# Fitting a nanobody to a conjugal transfer protein

A phenylalanine sits in a loop of our target, offering a binder an aromatic ring to gather side chains around. The target is a conjugal transfer protein from Ligilactobacillus aviarius, possibly just one domain of it, and the binder is a 122-residue nanobody.

Target sequence: MLNNQSRKKGGYSLECTQKYVNPTGIFTYCGVMPEPVREYVDGKYTDRILANKVYVMQDTPDSKQNPICVKVLQPNLQELQFGQKLTFDNLLACEFFSGNRKDVYFKADNLHLKEAK

Starting nanobody: QVQLQESGGGLVQPGGSLRLSCSASGSIRIFLLMGWYRQALGKQRELVANILSDGTANYIDSVKGRFTISRDNAKNMVYLQMNSLKPEDTAVYFCNAVRHRDGSDEGLDSYWGQGTQVTVSS

Folding the sequences together gives this model.
Amino acid sequence: MLNNQSRKKGGYSLECTQKYVNPTGIFTYCGVMPEPVREYVDGKYTDRILANKVYVMQDTPDSKQNPICVKVLQPNLQELQFGQKLTFDNLLACEFFSGNRKDVYFKADNLHLKEAK
Amino acid sequence: QVQLQESGGGLVQPGGSLRLSCSASGSIRIFLLMGWYRQALGKQRELVANILSDGTANYIDSVKGRFTISRDNAKNMVYLQMNSLKPEDTAVYFCNAVRHRDGSDEGLDSYWGQGTQVTVSS
């Protein structure tokens, strides 16, 4: 887990997020089944779901888009359908450095479908 | 090192058919996800169809019933059969392949082809 220093420099922040995505932008669900993030206690996963990892494409003017994995802090997601447009509440990114390698992690409080009426 | 190569694009009349193929070389690992995106002139690239390693296929509504995606995991191939083509299907079609990044819990490696033009015009 990242400590309080990550909040200051390499942690979750709007400044970091804006390097990679528009935090209030529209994303497209890729159809990969959301992956539950289970509670981990004493070397074992419990049945308690804390979040779900959701795979989405950012809609951008760049001709290339990469799927990103967003850890959504909703234990119970509504059903998602391939190609649905969605937005996130409080989408934030964090950079994690290990040696010469940089990984970028994404989290959000909730997701909302754009097509629902 | 991973290289994607598309083929099968071209010019067809409305109602016609095309079959797109994409080969992924330079990886012995099966991709989590392979698929097709398209980009019409002046538009953003959009997801069209994808197929998971277990054969689960997904389509956007505008192509359901007309397009069929399939994959051959042994050859790292993905195909898009496009029937009943319409002028609005005109776009550059891009192959995409995605796998988990080695040594990362959440990282993804995403690879793209150079694209193949599909033009539906009378």

The structures here are all modeled, so read every effect on binding as a prediction, not a measurement. Numbering runs sequentially along each chain, with no antibody scheme.

That phenylalanine is Phe82, and the nanobody meets it with CDR2 and nearby framework residues. CDR3 lies across strands bearing the target's Lys53, Tyr55, Asp103 and Tyr105. Each candidate is made from the best design so far, the parent, and compared with it.

## 1. Leu108Arg

Leu108, in the binder's CDR3, rests against the target's Tyr55 and Pro67. The Leu108Arg variant's predicted affinity is lower than the parent's.

The arginine forms a salt bridge with the target's Glu35 and a hydrogen bond to Tyr55, but it leaves Pro67 and brings its positive charge near Lys53. The new polar contacts probably fail to repay those costs.

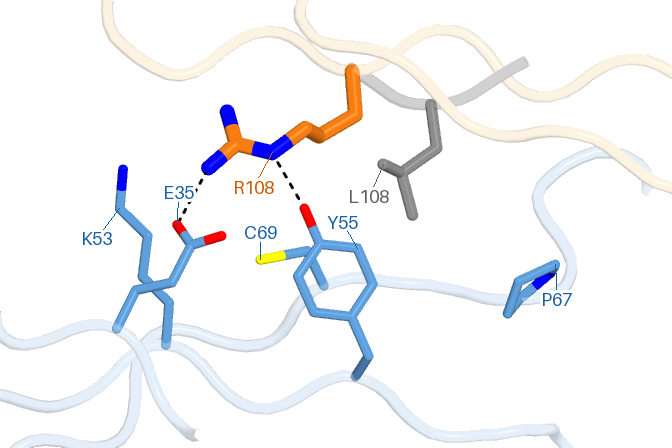
Leu108Arg, with the old side chain in gray, the new one in orange, and the target's Glu35, Lys53, Tyr55 and Pro67 in blue. Each close-up shows one of several predicted models, with close polar atoms joined by dashes; the text counts only contacts that most of the models share.

## 2. Asn50Arg/Leu108Met

The binder's Asn50, in CDR2, hydrogen-bonds to the backbone of the target's Cys30 and touches Phe82, while Leu108 lies on Tyr55 and Pro67. For this binder, the pair is predicted to hinder binding severely.

No reliable pose emerges, so there are no new contacts to read. A long, charged arginine may fit poorly beside Phe82, though this candidate cannot separate the two changes.

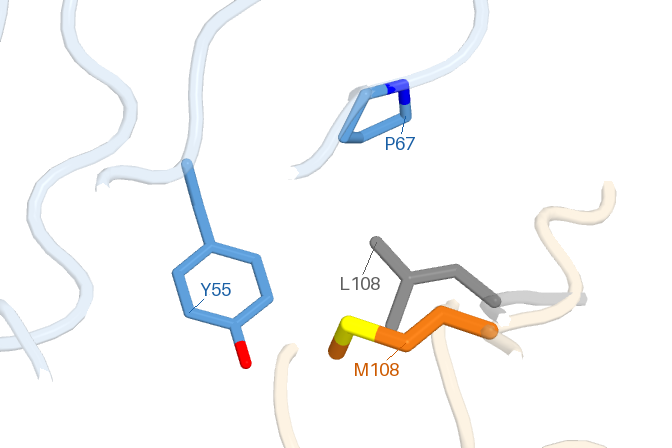
Leu108Met near the target's Tyr55 and Pro67, with the variant laid onto the parent's pose.

## 3. Asn58Asp

Asn58 is another CDR2 residue in contact with the target's Phe82. With Asn58Asp, the computed affinity falls sharply.

Again the binder finds no convincing placement. Aspartate is almost the same shape as asparagine, so the likely problem is a negative charge on a short side chain, held close to a nonpolar ring.

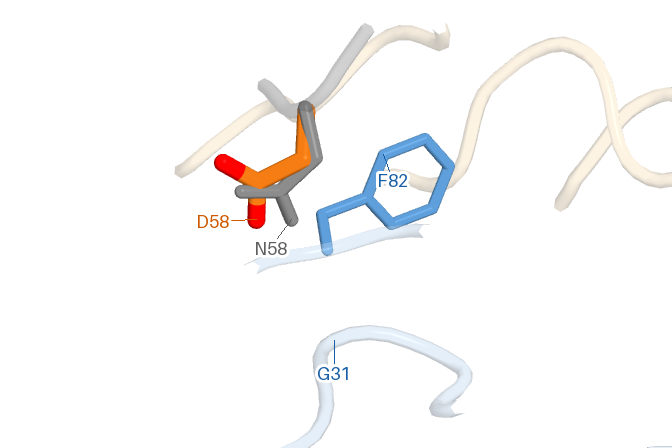
Asn58Asp beside the target's Gly31 and Phe82.

## 4. Arg101Asp

The binder's Arg101, in CDR3, makes a salt bridge with the target's Asp103. It also leans on a like charge, the target's own Arg101. The Arg101Asp variant's modeled affinity is far below the parent's.

The pose becomes uncertain. Reversing the charge could relieve repulsion between the arginines, but it would also put an acid near the target's Asp103, which may matter more.

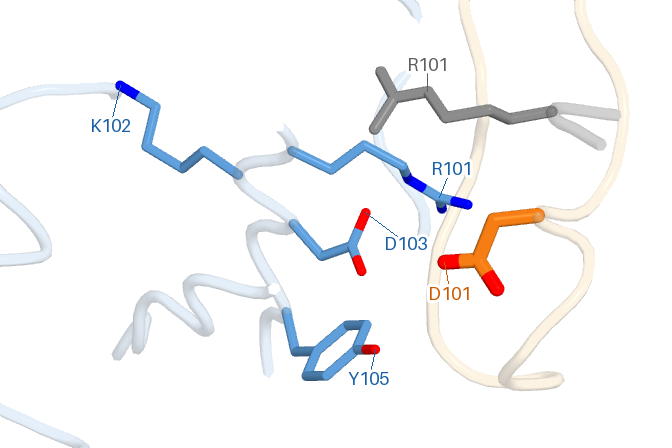
Arg101Asp with the target's Arg101, Lys102, Asp103 and Tyr105.

## 5. Asn50Asp/Leu52Met

In CDR2, Asn50 contacts the target's Cys30 backbone and Phe82, and Leu52 only grazes Gly31 and Val32. These changes are expected to hinder binding greatly.

There is no trustworthy pose to inspect. An aspartate beside Phe82 is a plausible culprit, as in candidate 3, but the methionine could contribute too.

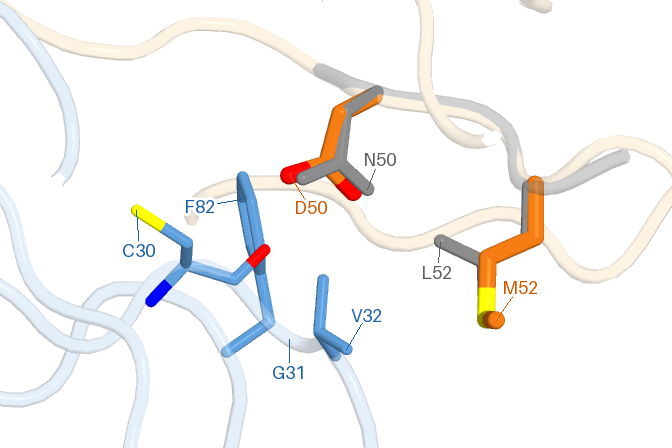
Asn50Asp/Leu52Met near the target's Cys30, Gly31, Val32 and Phe82, laid onto the parent's pose.

## 6. Asn50Val/Asn58Arg

Both binder asparagines touch the target's Phe82, and Asn50 also bonds to the Cys30 backbone. With Asn50Val/Asn58Arg, predicted affinity stays about where it was, and the parent is kept.

Valine and arginine both pack against Phe82, and the binder's Leu32 picks up the target's Val32. The hydrogen bond to Cys30 is evidently dispensable in this setting. Unlike aspartate, arginine at 58 can probably offer the ring a hydrocarbon stem while holding its charge farther out.

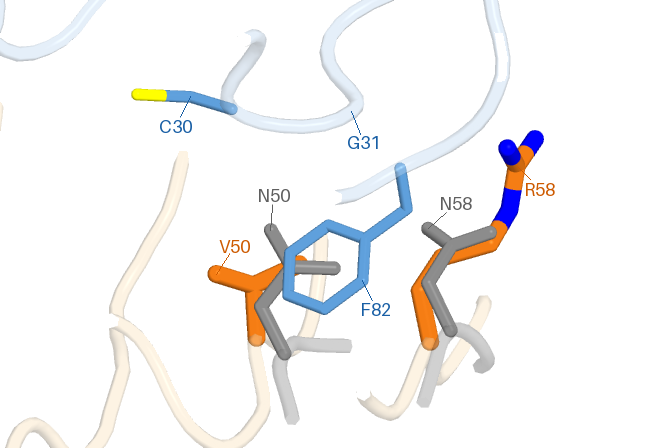
Asn50Val/Asn58Arg around the target's Cys30, Gly31 and Phe82.

## 7. Asp102Tyr/Leu108Met

The binder's Asp102, in CDR3, hydrogen-bonds through its backbone to the target's Arg101, and Leu108 covers Tyr55 and Pro67. This variant's predicted affinity is much the same as the parent's, so neither change is carried forward.

Tyrosine keeps the backbone bond, which needs no particular side chain. Methionine holds Tyr55 but lets go of Pro67. Its being tolerated here points toward Asn50Arg as the main trouble in candidate 2.

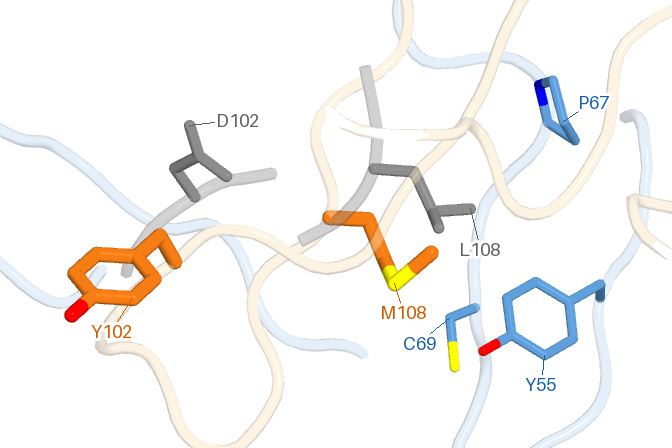
Asp102Tyr/Leu108Met with the target's Tyr55, Pro67 and Cys69.

## 8. Gly103Arg

The binder's Gly103, in CDR3, just brushes the target's Arg101. For this binder, Gly103Arg is roughly neutral in the prediction, and the parent stays.

The new arginine finds no lasting partner. Next door, the binder's Asp102 trades its backbone bond to the target's Arg101 for a salt bridge, perhaps an even exchange.

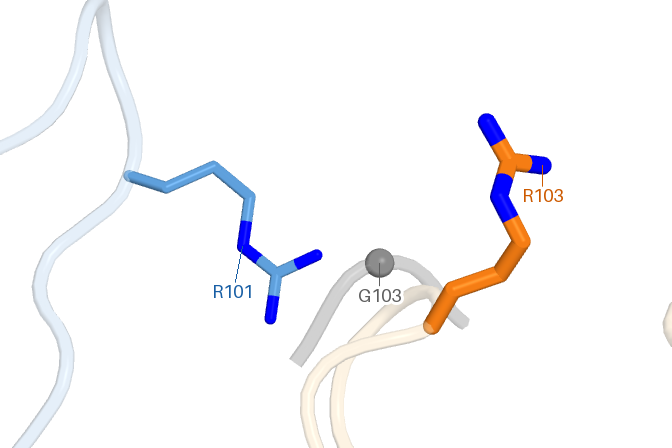
Gly103Arg near the target's Arg101.

## 9. Asn58Met/Glu106Met

The binder's Asn58 touches the target's Phe82, while Glu106, in CDR3, lies against Lys53 and Tyr105. With Asn58Met/Glu106Met, the computed affinity rises, and this candidate becomes the parent.

Met58 contacts the target's Gly31 as well as Phe82. Met106 keeps Lys53 and Tyr105 and extends to Cys69, Val70 and Lys71. Lysines might seem to call for an acid, but their long stems also make a surface that a flexible, nonpolar side chain can cover. Broader packing probably explains the gain, though neither methionine can be credited alone.

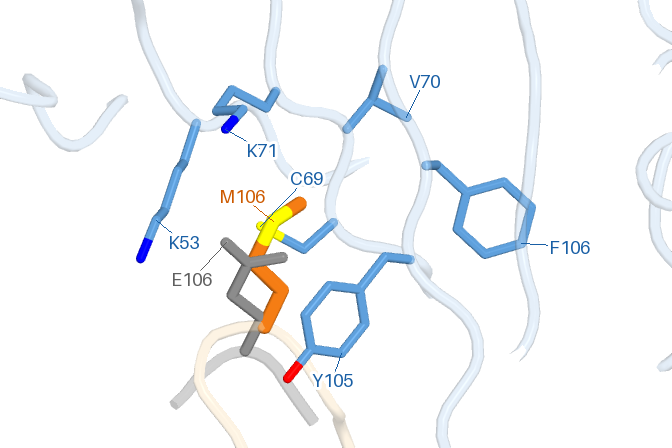
Glu106Met among the target's Lys53, Cys69, Val70, Lys71 and Tyr105.

## 10. Gly107Thr

Gly107, in the binder's CDR3, has no stable contact with the target. The Gly107Thr variant's predicted affinity is higher than the parent's, and it takes over as parent.

Threonine packs against the target's Asp103 and hydrogen-bonds to the backbone of Val104. Elsewhere, the binder's His100 gains a hydrogen bond to Tyr55, and its Leu32 settles onto Val32 and Tyr55. The target's Asp103 loses its salt bridge with the binder's Arg101 and its hydrogen bond with Ser104, so those links are not essential here. A small, branched residue in place of flexible glycine may steady the loop against the strand.

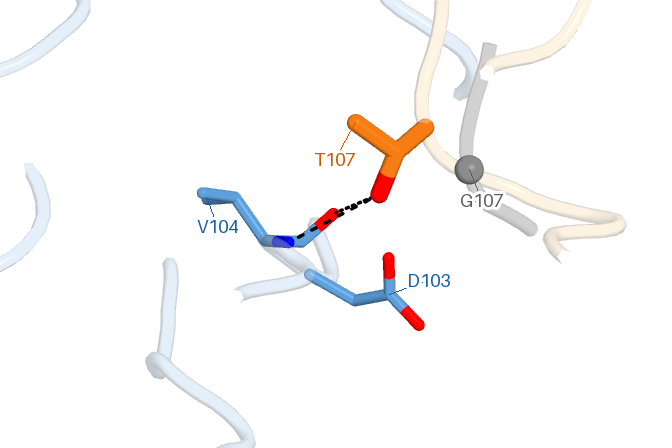
Gly107Thr against the target's Asp103 and Val104.

## 11. Gly103Trp/Thr107Glu

The binder's Gly103 skims the target's Arg101, and Thr107 contacts Asp103 and the Val104 backbone. This pair is predicted to hinder binding badly.

Tryptophan lies on the target's Arg101 and Lys102, and glutamate keeps the backbone bond while packing on Asp103 and Val104. Other contacts disappear, however: the binder's Tyr37 leaves Met57, His100 loses its bond to Tyr55, and the binder's Arg101 loses one to the Lys102 backbone. The bulky ring, the acid beside the target's Asp103, or both may unseat the loop.

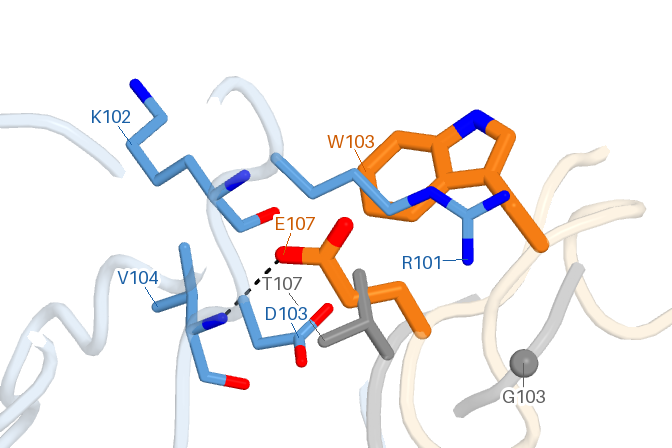
Gly103Trp/Thr107Glu with the target's Arg101, Lys102, Asp103 and Val104.

## 12. Gly103Arg

This change returns on the current parent, whose Gly103 still makes only glancing contact with the target's Arg101. With Gly103Arg, modeled affinity is essentially unchanged, and glycine is retained.

Arginine hardly engages the target either. The binder's Leu33 slips off Cys30 and its Trp112 stops packing on Gln65, at no evident cost.

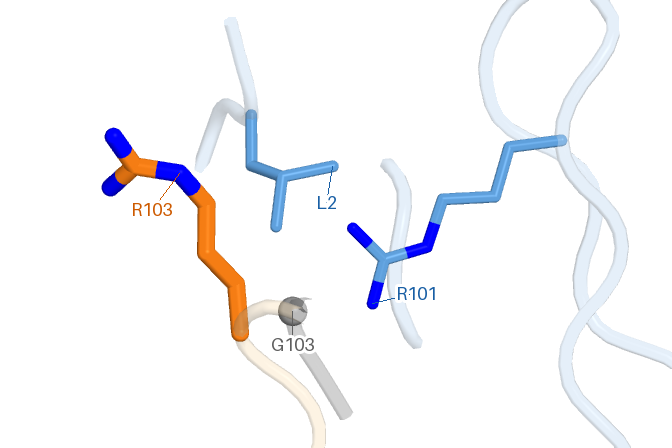
Gly103Arg with the target's Leu2 and Arg101.

## 13. His100Phe

The binder's His100, in CDR3, both packs against the target's Tyr55 and hydrogen-bonds to it. The His100Phe variant's expected affinity is lower than the parent's.

Phenylalanine keeps the packing but has no polar atom for the bond. The binder's Leu32 also leaves Val32 and Tyr55, and Trp112 loses its bond to the Gln65 backbone, while Thr107 gains one to the target's Asp103. Histidine's ring nitrogen seems to help hold this region in place.

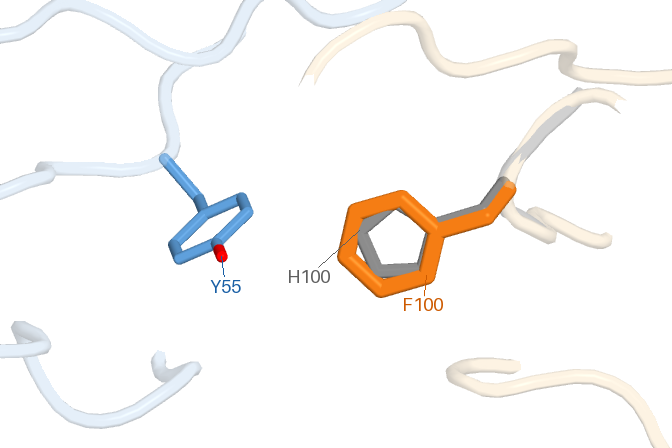
His100Phe beside the target's Tyr55.

## 14. Leu33Val/Gly103Asp

Leu33, in the binder's CDR1, spans the target's Cys30 and Val32, and Gly103 sits at the fringe of the target's Arg101. For this binder, the two changes hinder predicted binding.

The shorter valine reaches Val32 but not Cys30, and the aspartate forms no persistent contact despite the nearby arginine. Lost packing may contribute, but candidate 12 gives up the same Cys30 contact without penalty, so the cause remains open.

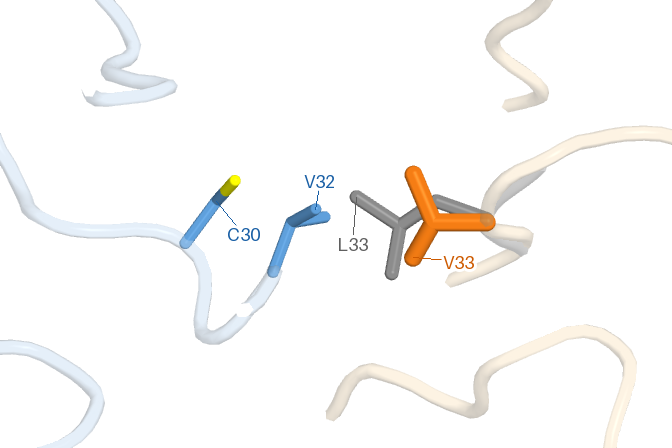
Leu33Val near the target's Cys30 and Val32.

## 15. Asp102Glu/Leu108Val

In this parent, the binder's Asp102 scarcely meets the target's Arg101, while Leu108 nestles against Tyr55, Pro67, Ile68 and Cys69. With Asp102Glu/Leu108Val, the computed affinity falls.

Glutamate makes a backbone hydrogen bond to the target's Arg101. Valine keeps Tyr55 and Pro67 but falls short of Ile68 and Cys69. Underfilling that patch is the likelier cause, although the changes are not tested separately.

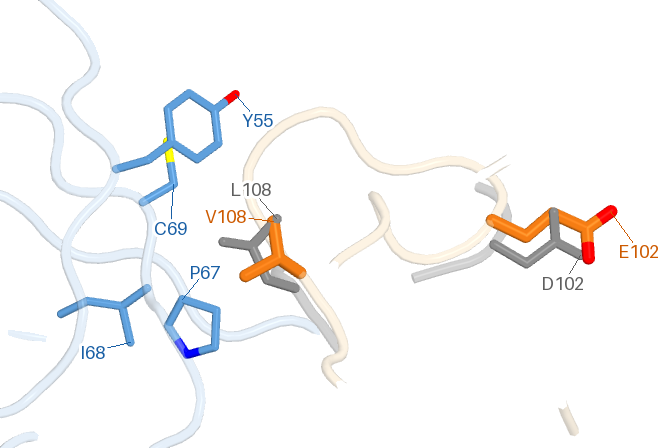
Asp102Glu/Leu108Val with the target's Tyr55, Pro67, Ile68 and Cys69.

## 16. Tyr59Met

Tyr59, in the binder's CDR2, has only slight contact with the target's Phe82. The Tyr59Met variant's predicted affinity is about level with the parent's, and the change is not kept.

Methionine is just as peripheral, and the binder's Leu52 drifts off Val32. Position 59 probably lies too far out for either side chain to contribute much.

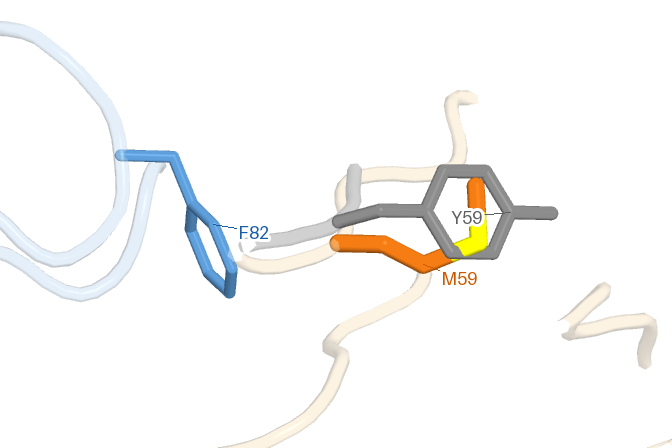
Tyr59Met near the target's Phe82.

## 17. Gly103Ala

The binder's Gly103, on the edge of the target's Arg101, gains just a methyl group. For this binder, Gly103Ala is predicted to hinder binding.

Alanine has no steady partner. The binder's Asp102 gains a salt bridge to the target's Arg101, but His100 loses its bond to Tyr55 and Trp112 its packing on Gln65. The loop may have shifted, yet the contacts do not explain why alanine should do this when the larger arginine is tolerated.

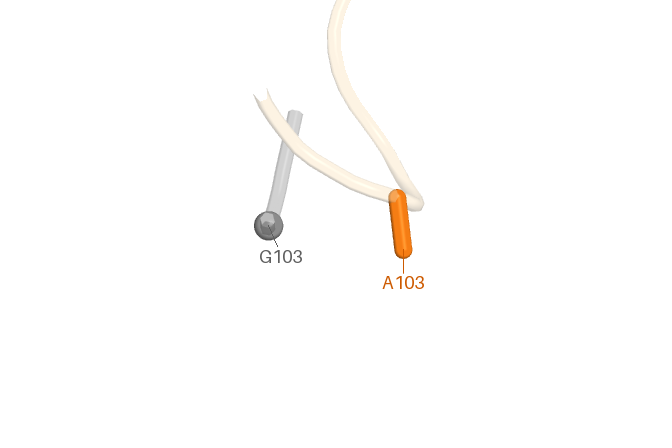
Gly103Ala, with the old binder laid onto the new pose and no target residue close enough to draw.

## 18. Gly103Arg/Ser104Val

In CDR3, Gly103 lightly touches the target's Arg101, and Ser104 does the same with the target's Asp103. With Gly103Arg/Ser104Val, the modeled affinity drops.

Valine packs on the target's Asp103, arginine remains unpartnered, and the binder's Asp102 forms a salt bridge with the target's Arg101. Meanwhile, His100 loses its bond to Tyr55, Leu52 leaves Val32, and Trp112 no longer packs on Gln65. Since Gly103Arg alone is neutral on this parent, the valine is implicated, at least in this combination. It may crowd a carboxylate that it cannot hydrogen-bond to.

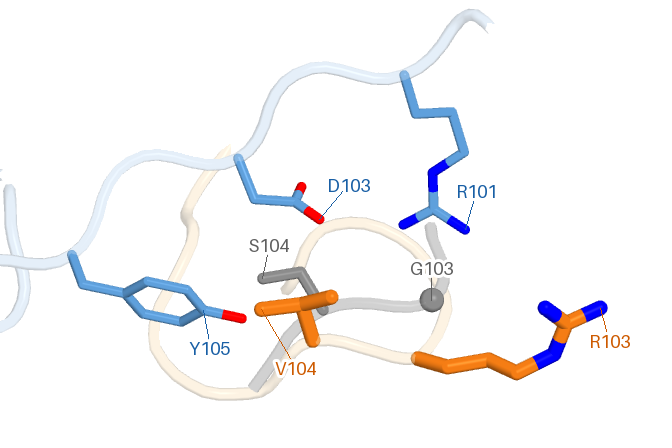
Gly103Arg/Ser104Val with the target's Arg101, Asp103 and Tyr105.

## The resulting design

The best design overall is candidate 10, which carries Asn58Met/Glu106Met/Gly107Thr. Its modeled interface is confident, and it is predicted to bind far better than the starting nanobody.

Final nanobody: QVQLQESGGGLVQPGGSLRLSCSASGSIRIFLLMGWYRQALGKQRELVANILSDGTAMYIDSVKGRFTISRDNAKNMVYLQMNSLKPEDTAVYFCNAVRHRDGSDMTLDSYWGQGTQVTVSS

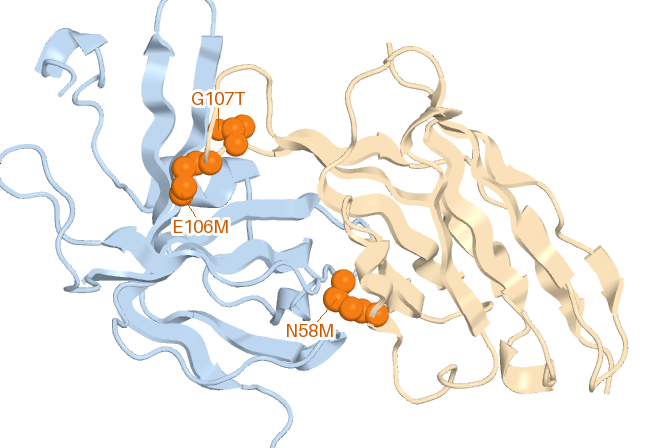
The final complex, with the target in pale blue, the binder in pale orange, and side chains that differ from the start as orange spheres.

## What this target wants

The predictions favor nonpolar packing on the target's strands, held in place by well-positioned hydrogen bonds. In CDR3, that means methionine at 106 across the target's Lys53, Cys69, Lys71 and Tyr105, and leucine at 108 reaching from Tyr55 to Cys69. Threonine at 107 supplies a bond to the target's Val104 backbone. Histidine at 100 supplies one to Tyr55, and every candidate that loses it has weaker predicted binding. The binder's Asp105 adds a salt bridge to Lys53, though no candidate tests it.

Around the target's Phe82, the models favor uncharged side chains at 50 and a long one at 58, with methionine in the best design, alongside the binder's Leu47. The binder's Leu32, Leu33 and Leu52 cover the target's Val32, while framework residues Tyr37, Gln44, Arg45 and Trp112 hold the stretch from Met57 to Gln65.

The predictions argue against aspartate at binder positions 58 and 101, arginine at 108 and phenylalanine at 100. With less certainty, since these come in pairs, they also disfavor charge at 50, glutamate at 107, and valine at 33, 104 or 108. Nothing tried improves on glycine at 103, and a new salt bridge is no guarantee of better predicted binding when it displaces packing or the bond to Tyr55.